User: My target is a 3-hydroxyacyl-ACP dehydratase from Chitinophagaceae, or possibly one domain of it, and my binder is an antibody Fv.

Target: MLQENILELVPQRPPFLMIDGVLASDDKKTVTSFIIKEDNILVKDGKFSEAGLIENIAQTAAARAGVTALRKNKPVAIGYIAAVQNLEIIALPEVNNTIHTEITADNEILNVLLISGTATCNGKLLAKCNMKIFIDQNKKPQT

Starting design: VH: EVKLVESGPELKKPGETVKISCKASGFPSILAFYNWVKQAPGKGLKWMGWIETFFGYPTYADDFKGRFAFSLETSASTAYLQINNLKNEDTATYFCARTNMSRVHQDYWGQGTTLTVSS VL: DIVMTQAPATLSVTPGDRVSLSCRASQSLGTTVYWYQQKSHESPRLLLKYNGSGGSGIPSRFSGSGSGSDFTLTINSVEPEDVGMYYCQNLGTKLFTFGGGTKLEIK

Predicted starting complex, target first:
């Protein structure tokens, strides 16, 4: 685990936080982990939902931006999901499983980040997609 | 900036159906949550549940399982609260509130829709 | 469902008073409680998140304390514009229930 405190990297907070920590981040890829707990707001019938997987991928992109901001002594910016493309959801993971999510930074133009993301559990694919993330550099998260 | 505008006041009779709308403008994320909140005259806020905007899956508080239905316009820029088989106790102001997960501390609230149910 | 109990139901005060509003949860929530202010004929406004201090635009006289199942909103020096209803909200479970509210009024 390269970063110790996810709360310094992303603006999301419990109960809306869908990642636990960054395992690795370089100039192209970022990997996070997340343990699915029964009380998670995006768990239904013992499984992490489709919306949960999408948000987990998006928060992995937010964590990547947070690592970059921290290394440059800049505040964490607020981002949002502008589009999701090529979405494939293979399986929904059960409570008490850990998911690992990798994003690849495909391109960044102005305030728009294009990523490819995959979520896996025990080495098996759960979901993949492409995302367009808008980064709002004019607004800061509130504490 | 997200702005929420709810539909205008409703006057209904018991047994009828109402559909209240909540239109978002300036909406930044395709995945968010519309919360619905009831406030009867002179009473407190009561959370009814929410609907997530990407797949349209609702969650209802226990007291609102049954006659109440949350739905979305295809674009998810408008959320709906439908109340079937209206009762006098449905008389209330109904607020929509939109929670963006990346801006979790900035809930956006509609102005409220007043519903009066009387014979 | 979790029950959020607020006390007192009504609090009549003089401007300048330090006041405390209680919110008790039927199970432990850690600090995952929000506070809202609702003035007459208005929509609720988020006042405090995580039972802590307010964000941008919230006067510093408002603060939260407590954790677990007992939470307190404190207004260090009440001003006339603080009249209204105050609600705590559970965010620690899947159902985001509100407390019954406390009415703050000026004598």
């Amino acid at each position: 685990m390269l970063q110790e405190n996810i709360l310094e990297l992303v603006p999301q907070r419990p109960p809306f936080l869908m990642i636990d920590g960054v395992l690795a981040s370089d100039d192209k890829k970022t990997v996070t982990s997340f343990i699915i707990k029964e009380d998670n707001i995006l768990v239904k019938d013992g499984k992490f939902s489709e919306a949960g997987l999408i948000e987990n991928i998006a928060q992995t992109a937010a964590a990547r931006a947070g690592v970059t901001a921290l290394r440059k002594n800049k505040p964490v910016a607020i981002g949002y999901i502008a589009a999701v493309q090529n979405l494939e959801i293979i399986a929904l993971p059960e409570v008490n499983n850990t998911i690992h999510t990798e994003i690849t930074a495909d391109n960044e133009i102005l305030n728009v980040l294009l990523i490819s993301g995959t979520a896996t559990c025990n080495g098996k694919l759960l979901a993949k997609c492409n995302m367009k993330i808008f980064i709002d550099q004019n607004k800061k998260p509130q504490t | 900036e997200v702005k929420l505008v709810e539909s205008g006041p409703e006057l209904k009779k018991p047994g009828e159906t109402v559909k209240i709308s909540c239109k978002a403008s300036g909406f930044p994320s395709i995945l968010a949550f519309y919360n619905w909140v009831k406030q009867a005259p002179g009473k407190g806020l009561k959370w009814m549940g929410w609907i997530e905007t990407f797949f349209g899956y609702p969650t209802y508080a226990d007291d609102f399982k049954g006659r109440f239905a949350f739905s979305l316009e295809t674009s998810a820029s408008t959320a709906y609260l439908q109340i079937n088989n209206l009762k006098n106790e449905d008389t209330a102001t109904y607020f929509c509130a939109r929670t963006n997960m990346s801006r979790v501390h900035q809930d956006y609230w509609g102005q409220g829709t007043t519903l009066t149910v009387s014979s | 469902d979790i029950v959020m109990t607020q006390a007192p139901a009504t609090l009549s005060v003089t401007p300048g008073d330090r006041v405390s509003l209680s919110c008790r949860a039927s199970q432990s929530l850690g600090t995952t409680v929000y506070w809202y202010q609702q003035k007459s004929h208005e929509s609720p406004r988020l006042l405090l998140k995580y039972n802590g201090s307010g964000g941008s635009g919230i006067p510093s006289r408002f603060s939260g304390s407590g954790s677990g199942s007992d939470f307190t909103l404190t207004i260090n020096s009440v001003e006339p514009e603080d009249v209204g209803m105050y609600y705590c909200q559970n965010l620690g479970t899947k159902l985001f229930t509100f407390g019954g509210g406390t009415k703050l009024e000026i004598k």

What is the site like?

Reply: It combines loops around target Phe16 and Leu42, a helical stretch around Ile54, and a strand from Ile78 to Val84. Numbering is sequential along each chain. Binder residues are marked HC for the heavy chain or LC for the light, and unmarked residues are the target's. All structures and binding changes here are computed, not measured. Each trial is compared with the reference, the best design so far.

User: If the binder carried HC serine 102 to glycine, LC glycine 55 to proline and LC lysine 94 to glutamine, would it bind more strongly?

Reply: No, predicted binding stays about the same. HC Ser102's hydrogen bond to the Gly79 backbone disappears, as do those from LC Lys94 to the Glu38 and Val43 backbones. LC Pro55 makes no lasting contact, so these bonds seem dispensable.

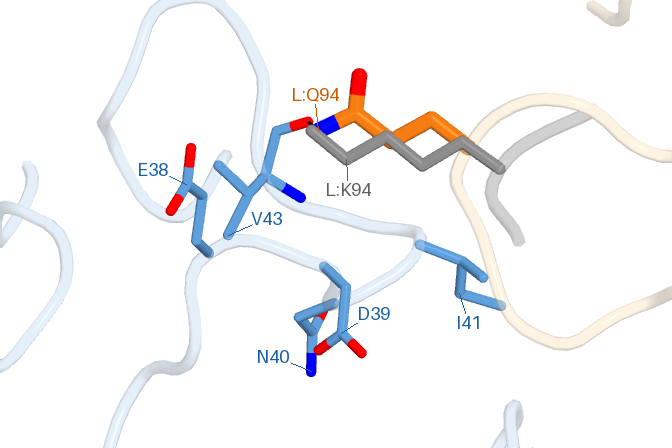
LC lysine 94 to glutamine near target Glu38 and Val43, with the old side chain gray, the new one orange and target residues blue. Dashes in these pictures mark polar contacts in a single prediction; a bond that most other predictions lack is treated as absent in the text.

User: Does a variant with HC phenylalanine 33 to valine, HC phenylalanine 54 to valine and HC histidine 105 to tyrosine bind less well than the reference?

Reply: Yes, far less well in the prediction. HC Phe33 rests against Leu42, and HC Phe54 against Ile54, Val84 and Leu87, whereas the valines hardly reach the target. HC Tyr105 also loses the histidine's hydrogen bond to Gln142. Reduced hydrophobic burial is a plausible cause, though no edit is isolated.

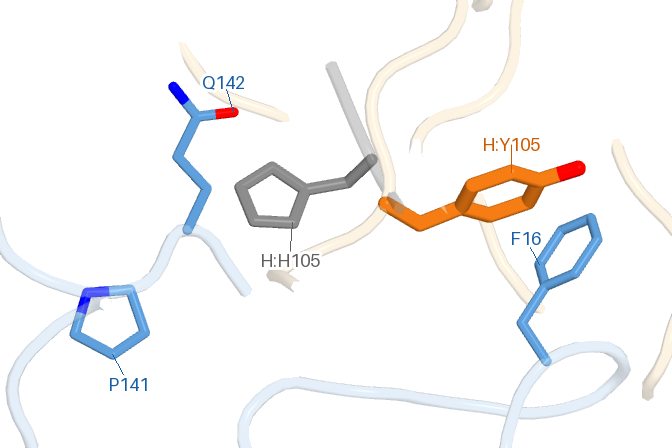
HC histidine 105 to tyrosine, with target Phe16, Pro141 and Gln142.

User: What is the predicted consequence of HC phenylalanine 33 to tryptophan, HC tyrosine 57 to threonine and LC phenylalanine 96 to isoleucine?

Reply: None. HC Trp33 still covers Leu42, and HC Tyr57 only grazes the target to begin with. Losing LC Phe96's contact with Ile41 and some hydrogen bonds elsewhere appears tolerable.

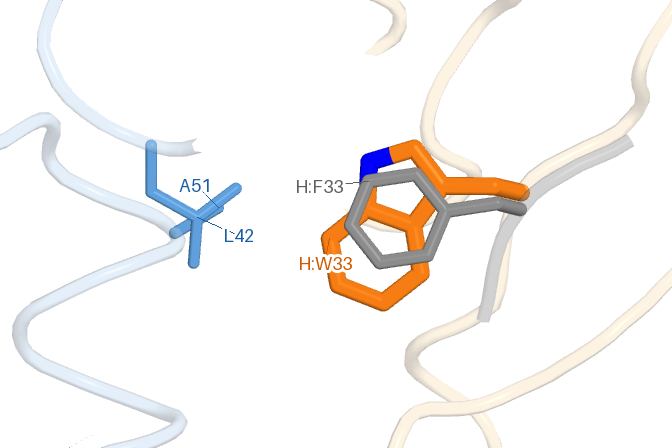
HC phenylalanine 33 to tryptophan, with target Leu42 and Ala51.

User: Briefly, what do HC isoleucine 30 to threonine, HC phenylalanine 55 to leucine and LC tyrosine 50 to valine do to binding?

Reply: They are predicted to impair it severely. In the reference, HC Ile30 pairs backbone to backbone with Ile81 and lies against Ala83 and Val84, HC Phe55 covers the helix, and LC Tyr50 meets Arg13 and Pro14. The variant cannot be placed reliably on the target, so its contacts offer no explanation.

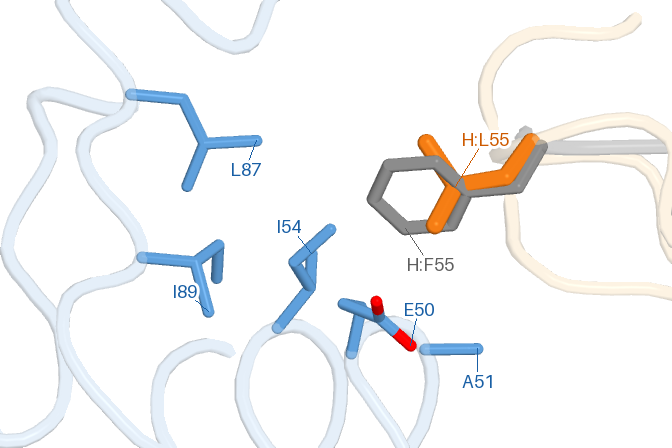
HC phenylalanine 55 to leucine, with target Glu50, Ala51 and Ile54.

User: Is HC serine 29 to tryptophan worth pursuing?

Reply: No, it is predicted to bind far worse. Both residues touch Tyr80, but only serine hydrogen-bonds to the Ile81 backbone. A small polar side chain probably fits beside this strand better than a bulky ring.

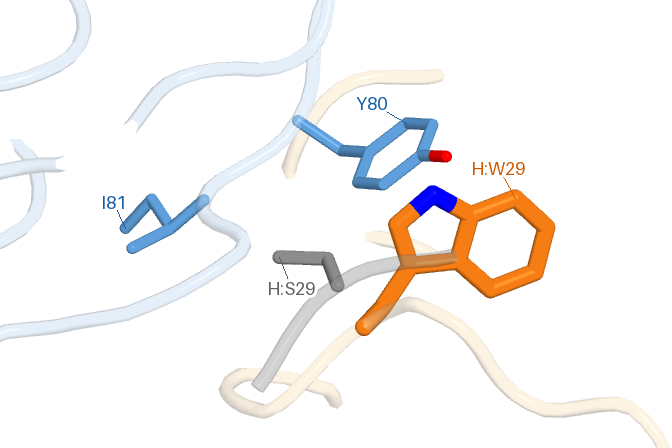
HC serine 29 to tryptophan, with target Tyr80 and Ile81.

User: Would binding strengthen with HC serine 29 to alanine, HC leucine 31 to valine and HC arginine 103 to tyrosine?

Reply: No, it is expected to weaken greatly. HC Ala29 lacks the bond to Ile81, and HC Val31 loses the leucine's contacts with Glu55 and Ile81. HC Tyr103 keeps Ile78, adds Tyr80 and removes a positive charge near Lys139, but that apparently cannot compensate.

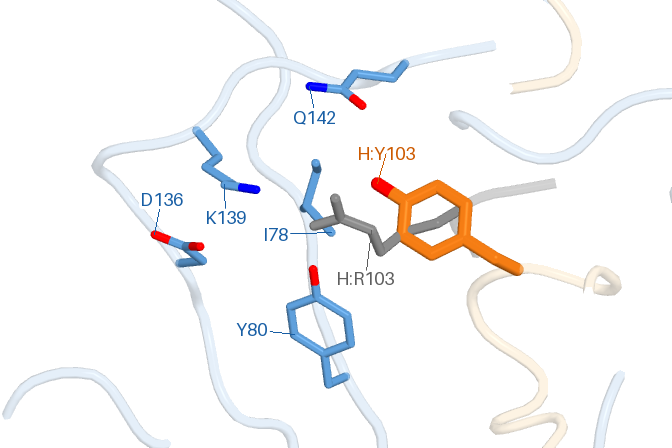
HC arginine 103 to tyrosine, with target Ile78, Tyr80 and Lys139.

User: Does a variant with HC serine 29 to proline, HC phenylalanine 54 to leucine and HC histidine 105 to tyrosine bind less well?

Reply: Yes, modelled binding is much weaker. The hydrogen bonds from HC Ser29 to Ile81 and HC His105 to Gln142 vanish, and HC Leu54 keeps Ile54 but gives up Val84 and Leu87. Replacing the serine is again a suspect, though the effects cannot be separated.

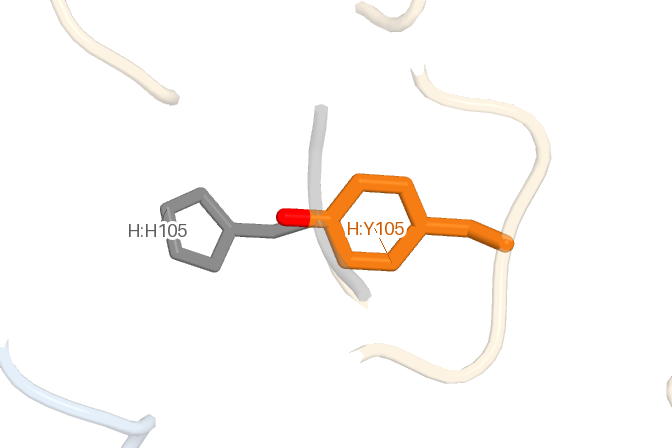
HC histidine 105 to tyrosine, with the old binder laid onto the new pose.

User: What is predicted for HC methionine 101 to alanine, HC glutamine 106 to threonine and LC lysine 94 to isoleucine?

Reply: Decline, and a large one. HC Met101 reaches Phe16, Met18 and Glu55, where alanine probably leaves a gap. HC Thr106 also loses touch with Gln142, and LC Ile94 trades hydrogen bonds for contact with Ile41, so the cost may be shared.

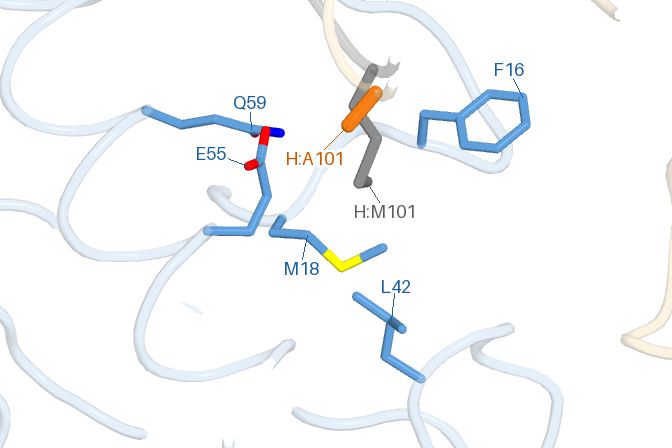
HC methionine 101 to alanine, with target Phe16, Met18 and Glu55.

User: Briefly: HC serine 29 to histidine and binding?

Reply: It impairs predicted binding. Like tryptophan, histidine keeps Tyr80 and loses the bond to Ile81. The penalty is milder, perhaps because the ring is smaller or because HC Tyr57 gains a hydrogen bond to Glu50.

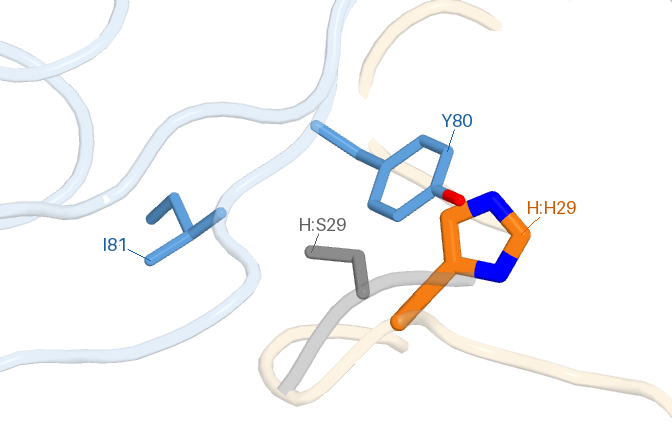
HC serine 29 to histidine, with target Tyr80 and Ile81.

User: Are HC threonine 99 to valine, HC histidine 105 to tyrosine and LC leucine 91 to isoleucine worth pursuing together?

Reply: Not for binding, which is predicted to be unchanged. HC Val99 and LC Ile91, similar in size to their predecessors, keep Phe16 and Pro15 respectively. HC Tyr105 loses the Gln142 bond without evident cost, suggesting that its companion edits drive the earlier declines.

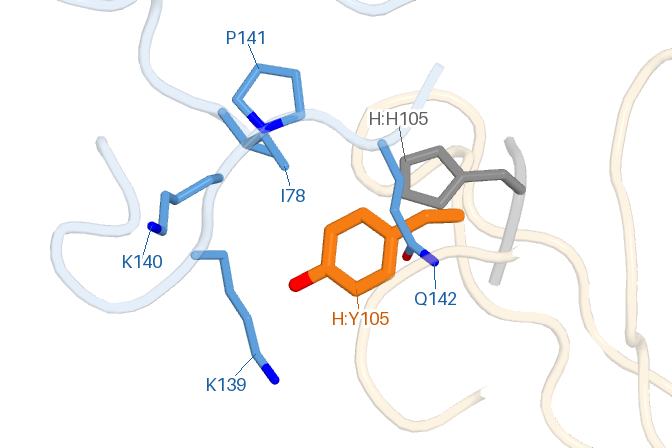
HC histidine 105 to tyrosine, with target Ile78 and Gln142.

User: If the binder carried HC proline 28 to valine, HC phenylalanine 54 to tryptophan and LC lysine 49 to asparagine, would binding get stronger?

Reply: No, it is predicted to weaken. HC Val28 keeps Tyr80, and the LC framework edit loses only glancing contacts. HC Trp54 swaps Leu87 for Ile81, while HC Ile30 loses its backbone bond to Ile81 and its contact with Ala83. The larger ring may disturb that pairing.

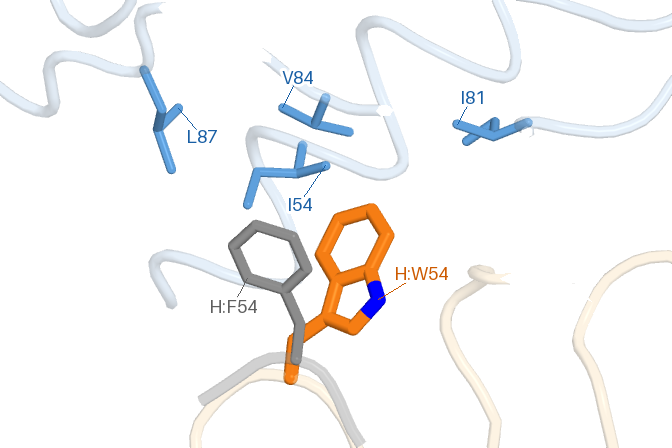
HC phenylalanine 54 to tryptophan, with target Ile54, Ile81, Val84 and Leu87.

User: Does a variant with HC leucine 31 to phenylalanine, HC valine 104 to alanine and LC tyrosine 50 to phenylalanine bind less well?

Reply: No, about as well in the model. HC Phe31 keeps Glu55 and exchanges Ile81 for Ala51, while HC Ala104 meets Ile78 instead of Phe16. LC Phe50 still touches Pro14, without the hydroxyl's hydrogen bond. Packing seems mostly redistributed.

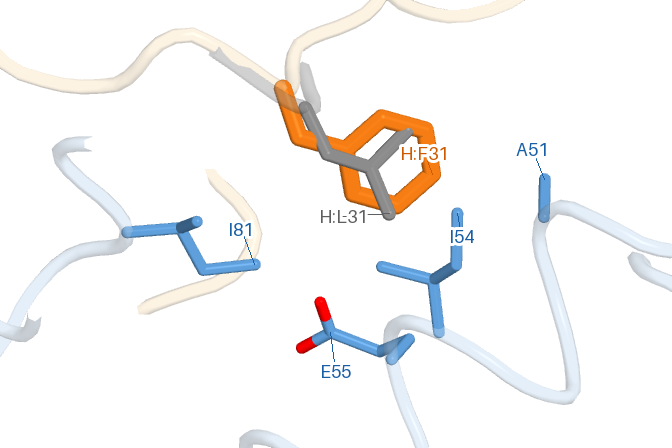
HC leucine 31 to phenylalanine, with target Ala51, Glu55 and Ile81.

User: What is the expected effect of LC tyrosine 50 to isoleucine?

Reply: None. Its contacts with Arg13 and Pro14 disappear, so the tyrosine probably contributes little. The starting design remains the reference.

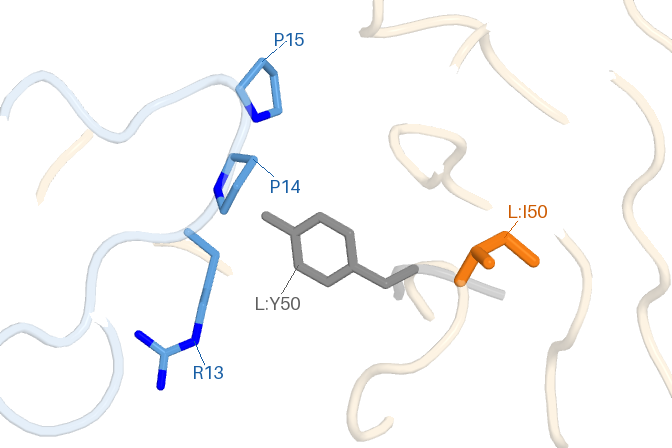
LC tyrosine 50 to isoleucine, with target Arg13, Pro14 and Pro15.

User: Briefly: HC methionine 101 to phenylalanine and binding?

Reply: It improves predicted binding, and this variant becomes the reference. From CDR-H3, the ring keeps Phe16 and Glu55, gives up Met18, and reaches Ile41 and Leu42. A broad, rigid hydrophobic side chain probably fills the space between these target loops better than flexible methionine.

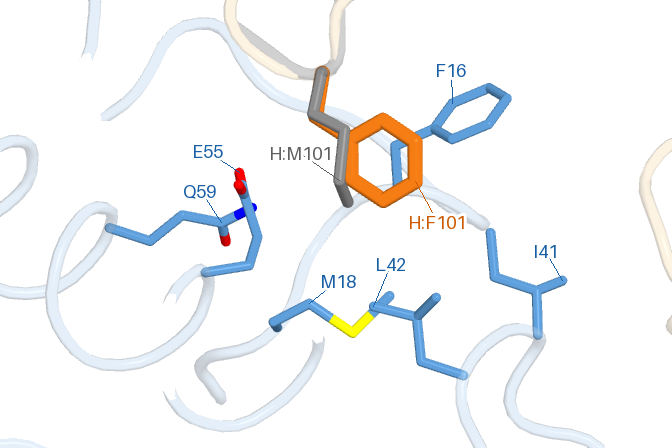
HC methionine 101 to phenylalanine, with target Phe16, Ile41, Leu42 and Glu55.

User: Is HC aspartate 107 to phenylalanine worth pursuing?

Reply: Not for binding, as the prediction is about level with the reference. The aspartate has no stable contact, and the ring only brushes Phe16. Elsewhere, HC Pro58 gains a hydrogen bond to Lys44 while HC Thr99 loses Phe16. The added hydrophobic surface seems too peripheral to help.

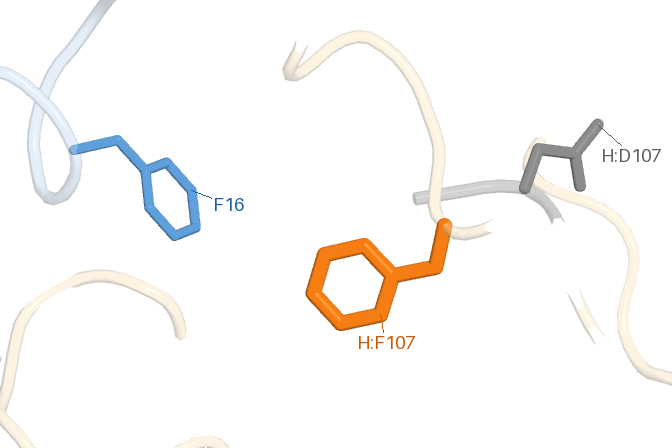
HC aspartate 107 to phenylalanine, with target Phe16.

User: Would HC proline 28 to isoleucine strengthen binding?

Reply: No, computed binding stays about the same, so this edit is also left behind. In the current reference, HC Pro28 only skims Ile81, and isoleucine finds no lasting partner.

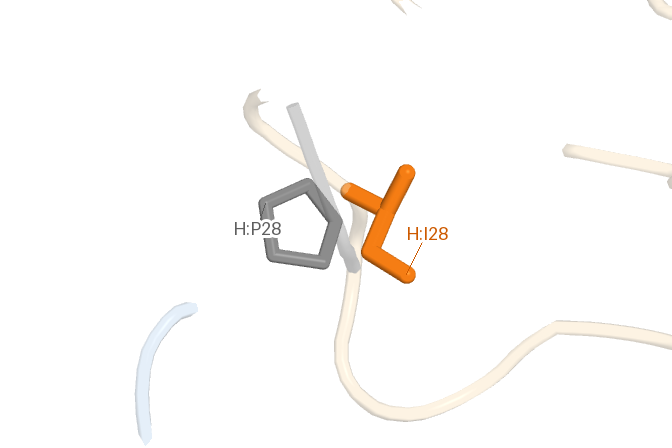
A close-up of HC proline 28 to isoleucine.

User: Does a variant with HC phenylalanine 54 to leucine, HC valine 104 to asparagine and HC histidine 105 to threonine bind less well?

Reply: No, it is predicted to bind better and becomes the reference. Where HC Val104 only grazes Pro11 and Arg13, asparagine hydrogen-bonds to both backbones and nestles against Gln12, Arg13 and Phe16. HC Thr105 brushes Phe16, replacing a histidine that now lacks stable contact, and HC Leu54 again loses Val84 and Leu87. An amide satisfying the loop's backbone is the likeliest gain, but no trial isolates it.

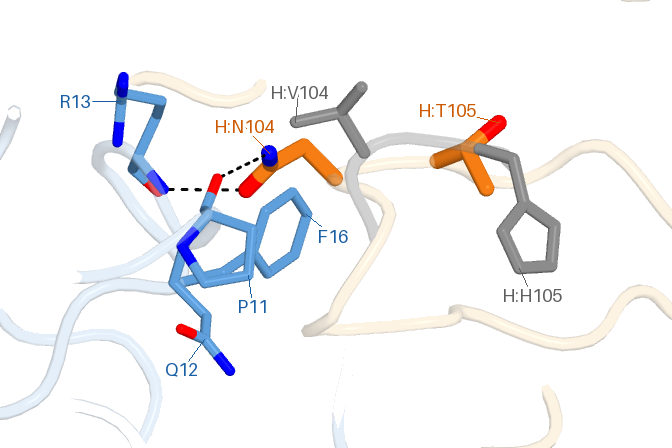
HC valine 104 to asparagine and HC histidine 105 to threonine, with target Pro11, Gln12, Arg13 and Phe16.

User: Which design is best overall?

Reply: That latest reference, which is predicted to bind better than the start and has a confidently modelled interface. It carries HC phenylalanine 54 to leucine, HC methionine 101 to phenylalanine, HC valine 104 to asparagine and HC histidine 105 to threonine.

Final design: VH: EVKLVESGPELKKPGETVKISCKASGFPSILAFYNWVKQAPGKGLKWMGWIETLFGYPTYADDFKGRFAFSLETSASTAYLQINNLKNEDTATYFCARTNFSRNTQDYWGQGTTLTVSS VL: DIVMTQAPATLSVTPGDRVSLSCRASQSLGTTVYWYQQKSHESPRLLLKYNGSGGSGIPSRFSGSGSGSDFTLTINSVEPEDVGMYYCQNLGTKLFTFGGGTKLEIK

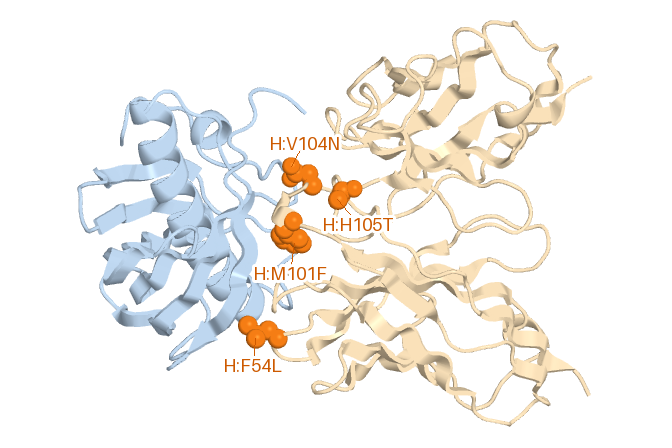
The final complex, with the target pale blue, the binder pale orange and side chains that differ from the start as orange spheres.

User: What does this target want from a binder?

Reply: The predictions favor an interface led by the heavy chain. The clearest gain is aromatic HC Phe101 between Phe16, Ile41 and Leu42. A polar HC Asn104 that bonds to the loop backbone probably helps too.

Along the target strand, they favor keeping HC Ser29 and the backbone pairing of hydrophobic HC Ile30. The serine's own hydrogen bond is absent from the final model, so its size and fit may matter as well. Substantial hydrophobic residues appear suitable nearby: leucine or phenylalanine at HC 31 and HC 54, and aromatics at HC 33 and HC 55, though that evidence comes from combined edits.

The predictions argue against replacing HC Ser29 and, less certainly, against alanine at HC 101, valine at HC 31, 33 or 54, and tryptophan at HC 54. LC Tyr50 and the hydrogen bonds to Gly79 and Gln142 appear expendable.